# Substitutions in a minibinder against a DUF3090 domain-containing protein

The target was a DUF3090 domain-containing protein from the Terrabacteria group.

Target sequence: MASESFDFEEVTRVTAGTIGEPGKRQFYLQLRAAGTLVSLALEKDQLRALTERLQEVFSRVPVPPAGPLPEMALEEPVAAIWRVGFMTLTYSQEEKAFEVSLVELVDEGEEPATGHFQASLPQMQALATHAAGIITAGRPPCPMCGGPIDHDGGVCPRLNGHH

Starting binder sequence: KTVSLRFDLDNREERRRFAREVTASLREAYRSGDDIRIEISRGGKDHEFDITSEEIKRNNNGVLPVPDDPGLFLLFYFRRDR

A model of the two together, with the target as the first chain:
Amino acid sequence: MASESFDFEEVTRVTAGTIGEPGKRQFYLQLRAAGTLVSLALEKDQLRALTERLQEVFSRVPVPPAGPLPEMALEEPVAAIWRVGFMTLTYSQEEKAFEVSLVELVDEGEEPATGHFQASLPQMQALATHAAGIITAGRPPCPMCGGPIDHDGGVCPRLNGHH
Amino acid sequence: KTVSLRFDLDNREERRRFAREVTASLREAYRSGDDIRIEISRGGKDHEFDITSEEIKRNNNGVLPVPDDPGLFLLFYFRRDR
């Protein structure tokens, strides 16, 4: 099937999730727009980078207190239309909304599918909170500090601080 | 060489066009080696910033320059190379 492009001015839901065993999990980004369900495959590092950029925005702009997290489980069927190769994120304080643009991972010379959607600040806050939990769920705790064993790519705070 | 882009960010459709077109330009710049110059109009003020091909090629993700404007318009990108 030819890869599908999409452009949604508004989504009713955006989430992330995984399928598979720890260490072999396939990560997904999923959105719902006007009755259409779209799932995209992506890598853990891509989801981590998105989450980190969202947190950076939240540190710079007024963010209302987080409410209860809505239901964030992947909706079935989880069938990715393509794999993400490139992603951008912009934020507008005037709209209190994010624009997410995605480009399909393709071999050199092939024309990629593209995706674009707008999501509200509360929607992306919920996504970032949920995604952070997913990213840590497959990692054993570090016996020294109690945090993730890989320390999110950093060093163990107790190891560096001689605590 | 230099791809020039211009947007009126007081307009909602232009803000959406900004996200789409800057994304396409960033992706193409990985392939072409061109620099990108972005001009924006916002709140009666003009802003200009450049994104060099060196910056685009060196980083598989990063934060692009953000206008020094209280209305803040952030652009982040990341690319899957790994």

All structures and binding effects were predicted rather than measured, and may be mistaken.

## Design 1: p.Val66Phe and p.Phe78Tyr

With p.Val66Phe and p.Phe78Tyr, predicted binding was essentially unchanged, and the starting binder remained the baseline. In a shifted pose, the new phenylalanine on the binder's fourth strand rested against target Arg53, where valine had made no lasting contact. On the fifth strand, position 78 merely exchanged a glancing contact with target Phe86 for one with Gly85.

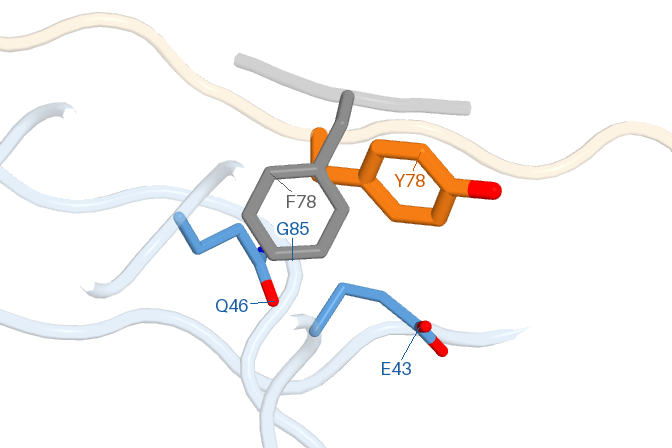
Overlay of p.Phe78Tyr near target Glu43, Gln46 and Gly85, with the old side chain gray, the new one orange and target residues blue. Dashes in these pictures mark polar contacts in a single prediction; the text follows the consensus of the predictions, so the two can differ.

## Design 2: p.Arg20Glu and p.Leu26Ala

The helix substitutions p.Arg20Glu and p.Leu26Ala ranked level with the baseline and were not kept. Binder position 20 left target His116 to hydrogen-bond with Thr114, while the shortened residue 26 lost target Phe86. The binder also moved, forming contacts with target Arg53, Arg60 and Tyr91 that may have offset the losses.

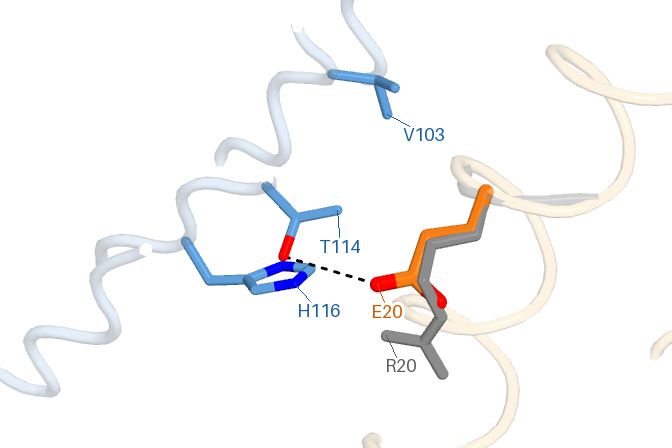
Overlay of p.Arg20Glu near target Val103, Thr114 and His116.

## Design 3: p.Arg27Tyr and p.Leu74Trp

Combining p.Arg27Tyr in the helix with p.Leu74Trp in the fifth strand gave a predicted gain, making this the baseline. Tyrosine kept arginine's contacts with target Val103 and Pro112 and added Phe86, a nonpolar patch suited to an aromatic ring. Whereas leucine had only grazed the target, tryptophan lay against its Arg60 and formed a backbone hydrogen bond with its Tyr91. Either substitution could have been responsible.

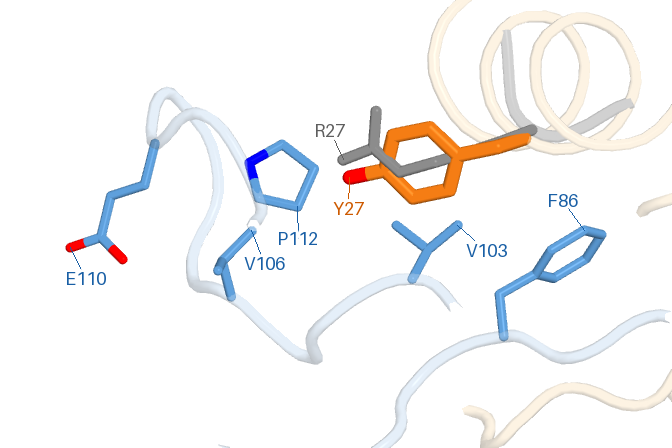
The p.Arg27Tyr site with target Phe86, Val103 and Pro112.

## Design 4: p.Ala19Leu and p.Pro70Asp

Predicted binding was weaker with p.Ala19Leu and p.Pro70Asp, so the baseline stood. In the helix, leucine reached beyond alanine's partner, target Glu99, to Thr90, Val100, Ser101 and His116, possibly crowding a largely polar surface. The loop aspartate brought negative charge near target Glu94, and binder Arg15 lost its salt bridge to target Glu95.

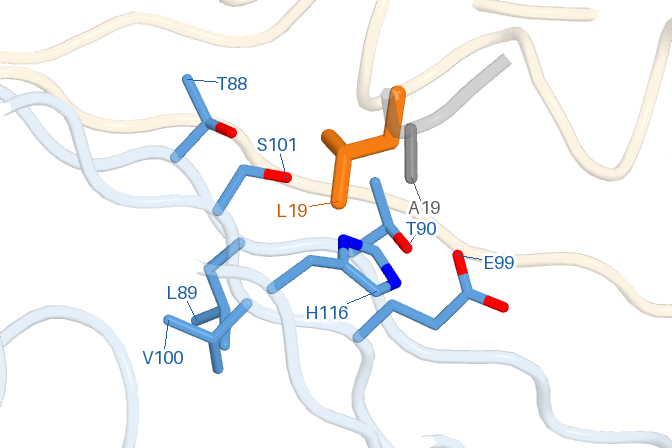
The p.Ala19Leu site with target Thr90, Glu99, Ser101 and His116.

## Design 5: p.Arg20Phe and p.Tyr27Asn

Neither a gain nor a loss was predicted for p.Arg20Phe with p.Tyr27Asn, and both were dropped. Binder position 20 gave up target Asp7 and His116 to settle against Glu111, Pro112 and Thr114, while asparagine lost tyrosine's nonpolar contacts. A shifted pose perhaps compensated, bringing binder Arg12 to target Asp7 and binder Ala19 and Val22 to target Phe86.

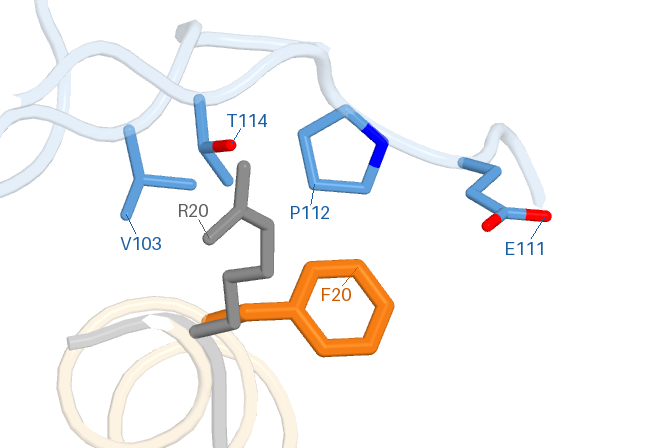
Overlay of p.Arg20Phe near target Glu111, Pro112 and Thr114.

## Design 6: p.Asn61Leu and p.Phe78Tyr

The strand substitutions p.Asn61Leu and p.Phe78Tyr ranked about the same as the baseline, which was retained. Leucine could not reproduce asparagine's hydrogen bond to target Arg53. Tyrosine traded target Leu50 for the more polar Asp45 and Gln46, as might suit its hydroxyl, but preserved packing against Ala49 and the backbone bond to Met87.

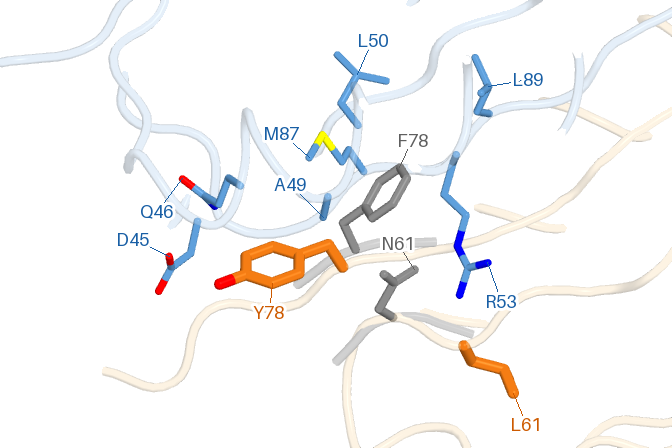
The p.Phe78Tyr and p.Asn61Leu sites with target Gln46, Ala49, Arg53 and Met87.

## Design 7: p.Arg20Glu and p.Phe73Trp

Together, p.Arg20Glu and p.Phe73Trp were predicted to destabilize the complex and were discarded. Glutamate replaced the helix's salt bridge to target Asp7 with a like-charge encounter. It had been tolerated in design 2, where the binder moved, so any penalty probably depended on pose. The strand tryptophan added target Thr90 to existing contacts with Tyr91 and Ser92, but its own effect was not isolated.

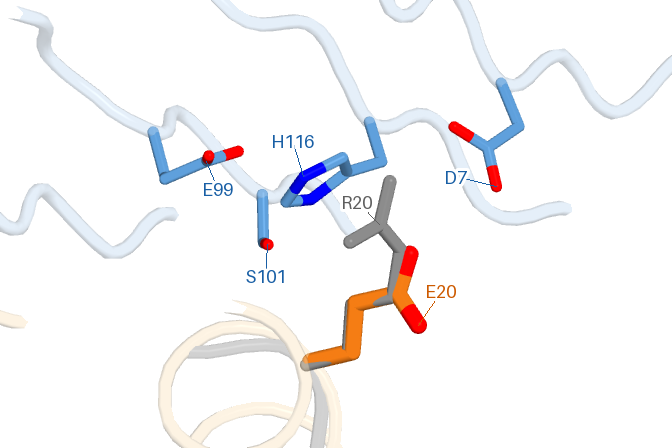
The p.Arg20Glu site with target Asp7 and His116.

## Design 8: p.Arg16Lys and p.Val63Ala

Predicted binding held steady with p.Arg16Lys and p.Val63Ala, leaving the baseline in place. Lysine conserved the helix's positive charge and its salt bridge to target Glu9. On the fourth strand, alanine only brushed target Arg53, suggesting that valine's packing there mattered little.

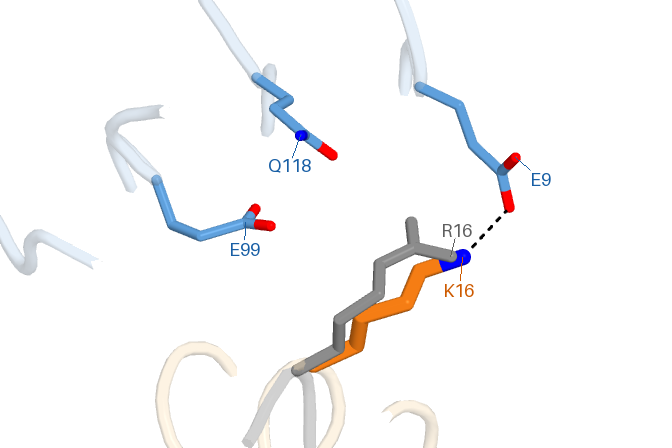
The p.Arg16Lys site with target Glu9 and Glu99.

## Design 9: p.Arg16Ala and p.Phe78Gln

A large predicted loss followed p.Arg16Ala and p.Phe78Gln, and neither was kept. Alanine removed the salt bridge to target Glu9. Glutamine lay against target Gln46, losing phenylalanine's packing with Ala49, Leu50 and Met87 and the backbone bond to Met87. The pose shifted too. Since lysine and tyrosine had been tolerated at these positions, losing the charge, the ring or both was a plausible cause.

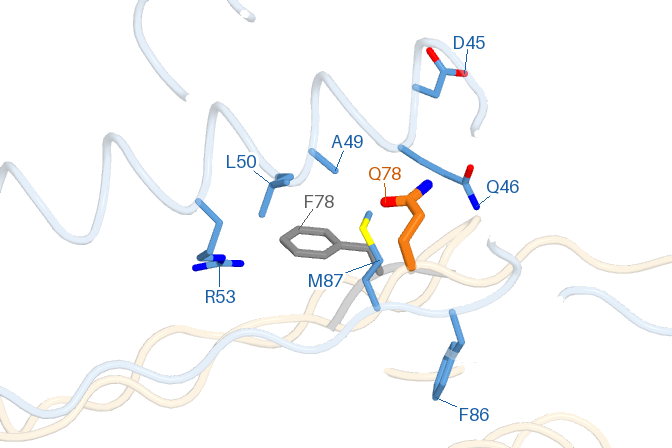
The p.Phe78Gln site with target Gln46, Ala49, Leu50 and Met87.

## Design 10: p.Glu28Arg and p.Leu75Met

The design carrying p.Glu28Arg and p.Leu75Met ranked better and became the baseline. The contacts did not explain why: helix position 28 had no stable partner before or after, and the strand methionine kept target Thr88 but lost Thr90. The charge reversal might have favored the target's acidic surface from a distance.

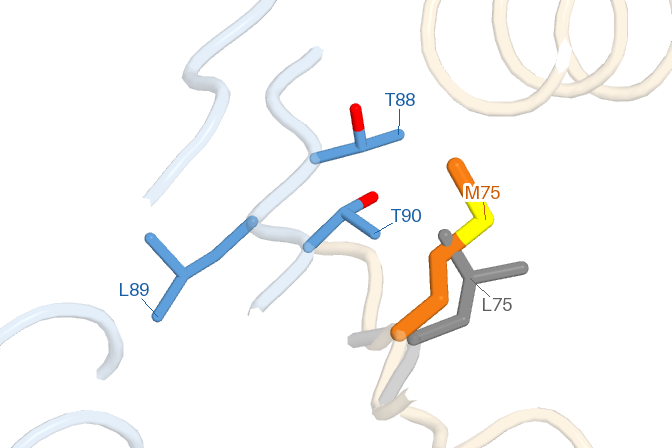
The p.Leu75Met site with target Thr88, Leu89 and Thr90.

## Design 11: p.Thr23Ala and p.Leu26Trp

Introducing p.Thr23Ala and p.Leu26Trp into the helix weakened predicted binding, so the baseline stayed. Alanine lost threonine's hydrogen bond to target Thr88 and its packing against Ser101. Tryptophan, despite its bulk, reached only target Phe86, as leucine had. The missing hydroxyl or the larger ring may have outweighed new hydrogen bonds elsewhere.

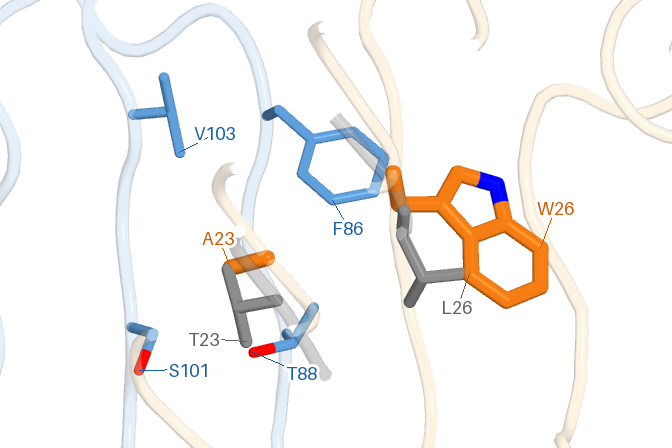
The p.Thr23Ala and p.Leu26Trp sites with target Phe86, Thr88 and Ser101.

## Design 12: p.Arg15Ala and p.Tyr27Phe

The helix pair p.Arg15Ala and p.Tyr27Phe ranked worse and was set aside. Alanine abolished the salt bridge to target Glu95 and the contact with Glu94. Phenylalanine retained target Val103 and Pro112 but lost Phe86. Because design 5 had tolerated a more drastic change at position 27, albeit in another pose, the lost charge seemed the likelier cause.

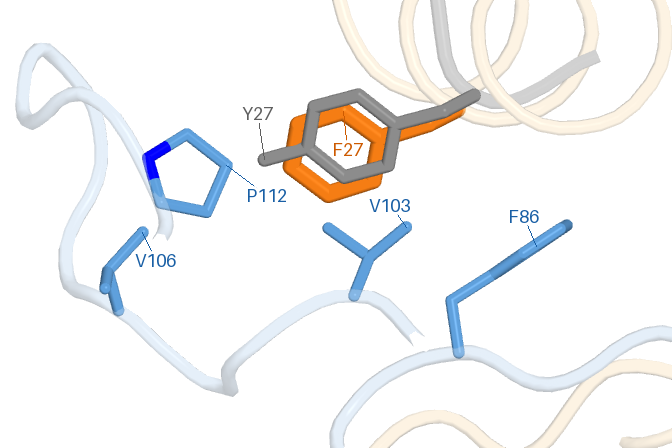
The p.Tyr27Phe site with target Phe86, Val103 and Pro112.

## Design 13: p.Gly62Thr and p.Arg80Leu

No clear change in predicted binding accompanied p.Gly62Thr and p.Arg80Leu, and neither was adopted. Strand position 62 lost only a faint contact with target Arg53. Loop position 80 lost much more, including a salt bridge to target Glu43 and a backbone bond to Gly85. Relief of repulsion from target Arg83, along with new contacts elsewhere, may have balanced this.

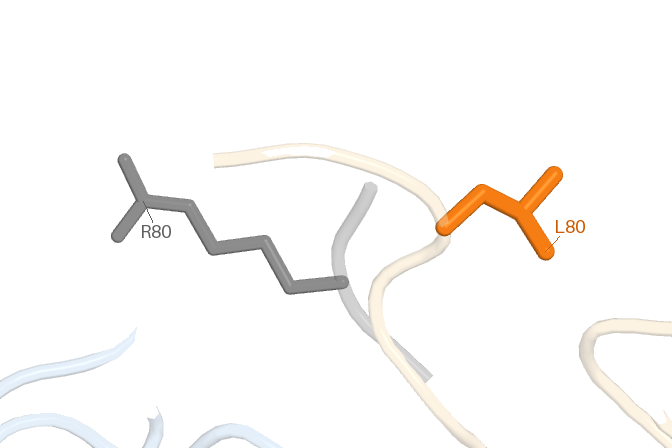
Overlay of p.Arg80Leu, with no target residue close enough to be drawn.

## Design 14: p.Arg12Ala and p.Gly71Tyr

The substitutions p.Arg12Ala and p.Gly71Tyr produced a predicted loss, and the baseline was unchanged. Alanine removed a salt bridge from the helix to target Glu95. Tyrosine packed against target Gln93, which glycine had only skimmed, but may also have restricted the binder's loop. Their effects could not be separated.

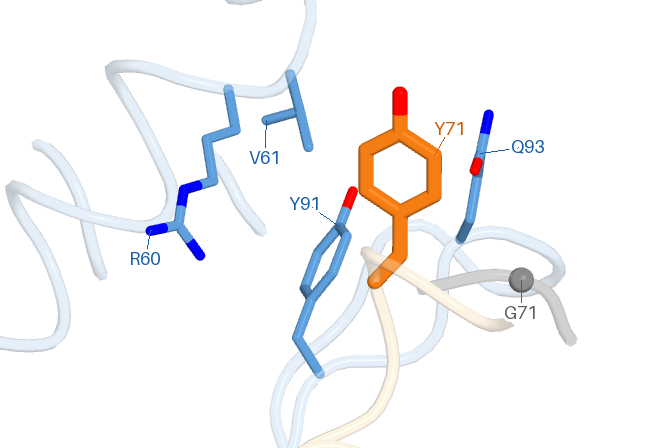
The p.Gly71Tyr site with target Arg60, Val61, Tyr91 and Gln93.

## Design 15: p.Arg16Gln and p.Ala19Val

With p.Arg16Gln and p.Ala19Val in the helix, predicted binding was weaker, and both were rejected. Neutral glutamine could not maintain arginine's salt bridges to target Glu9 and Glu99. Valine added contact with target Thr90, as leucine had. The result was consistent with a preference for positive charge at binder position 16, a small residue at 19, or both.

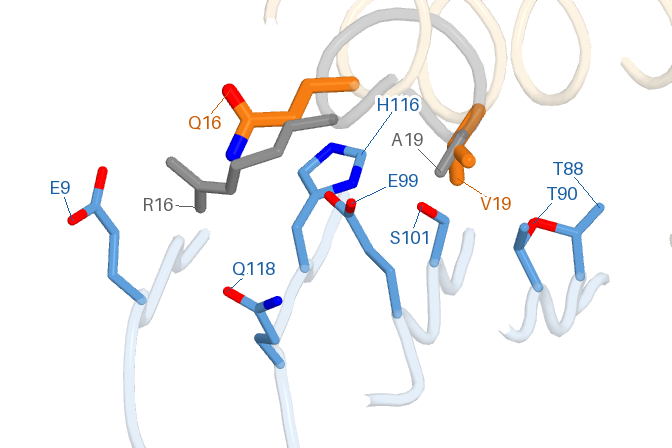
The p.Ala19Val and p.Arg16Gln sites with target Glu9, Thr90 and Glu99.

## Design 16: p.Pro67Glu and p.Pro70Lys

The pair p.Pro67Glu and p.Pro70Lys was predicted to stabilize the complex and was carried forward. Neither proline had held a steady target contact, nor did the new strand glutamate. The loop lysine, however, formed a salt bridge with target Glu94, the residue that aspartate had approached in design 4. Nearby, binder Leu72 gained packing against target Tyr91 and a backbone bond to Gln93. Charge pairing or a freer backbone could each have helped.

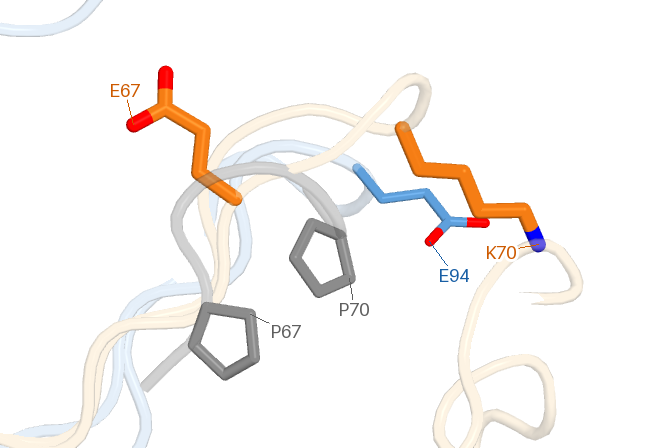
Overlay of p.Pro70Lys and p.Pro67Glu, with target Glu94.

## The final binder and the target's preferences

Design 16 was the best overall, ranking far better than the start, with a confidently predicted interface. It carried p.Arg27Tyr, p.Glu28Arg, p.Pro67Glu, p.Pro70Lys, p.Leu74Trp and p.Leu75Met.

Final binder sequence: KTVSLRFDLDNREERRRFAREVTASLYRAYRSGDDIRIEISRGGKDHEFDITSEEIKRNNNGVLPVEDDKGLFWMFYFRRDR

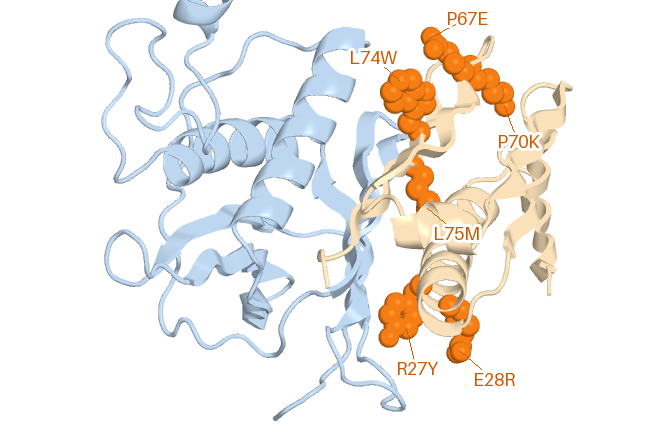
The final complex, with the target pale blue, the binder pale orange and side chains differing from the start as orange spheres.

The predictions favored positive side chains at binder positions 12, 15, 16, 20 and 70, facing target Asp7, Glu9, Glu94, Glu95 and Glu99. Further along the helix, they favored a small Ala19 and a hydrogen-bonding Thr23 opposite target Thr88. Binder Leu26 and Tyr27 covered target Phe86, although both could be replaced when the pose shifted.

The binder's fifth strand paired with the target's backbone through Leu72, Trp74, Phe76 and Phe78. Their large nonpolar side chains lay against the target helix running from Ala49 to Arg60, with either phenylalanine or tyrosine acceptable at 78.

Because substitutions came in pairs, individual effects remained inferences. On that evidence, the predictions argued against removing the charges at binder positions 12, 15 and 16, placing acidic residues against the target's carboxylates, enlarging Ala19, or losing the hydroxyl at 23 or the ring at 78.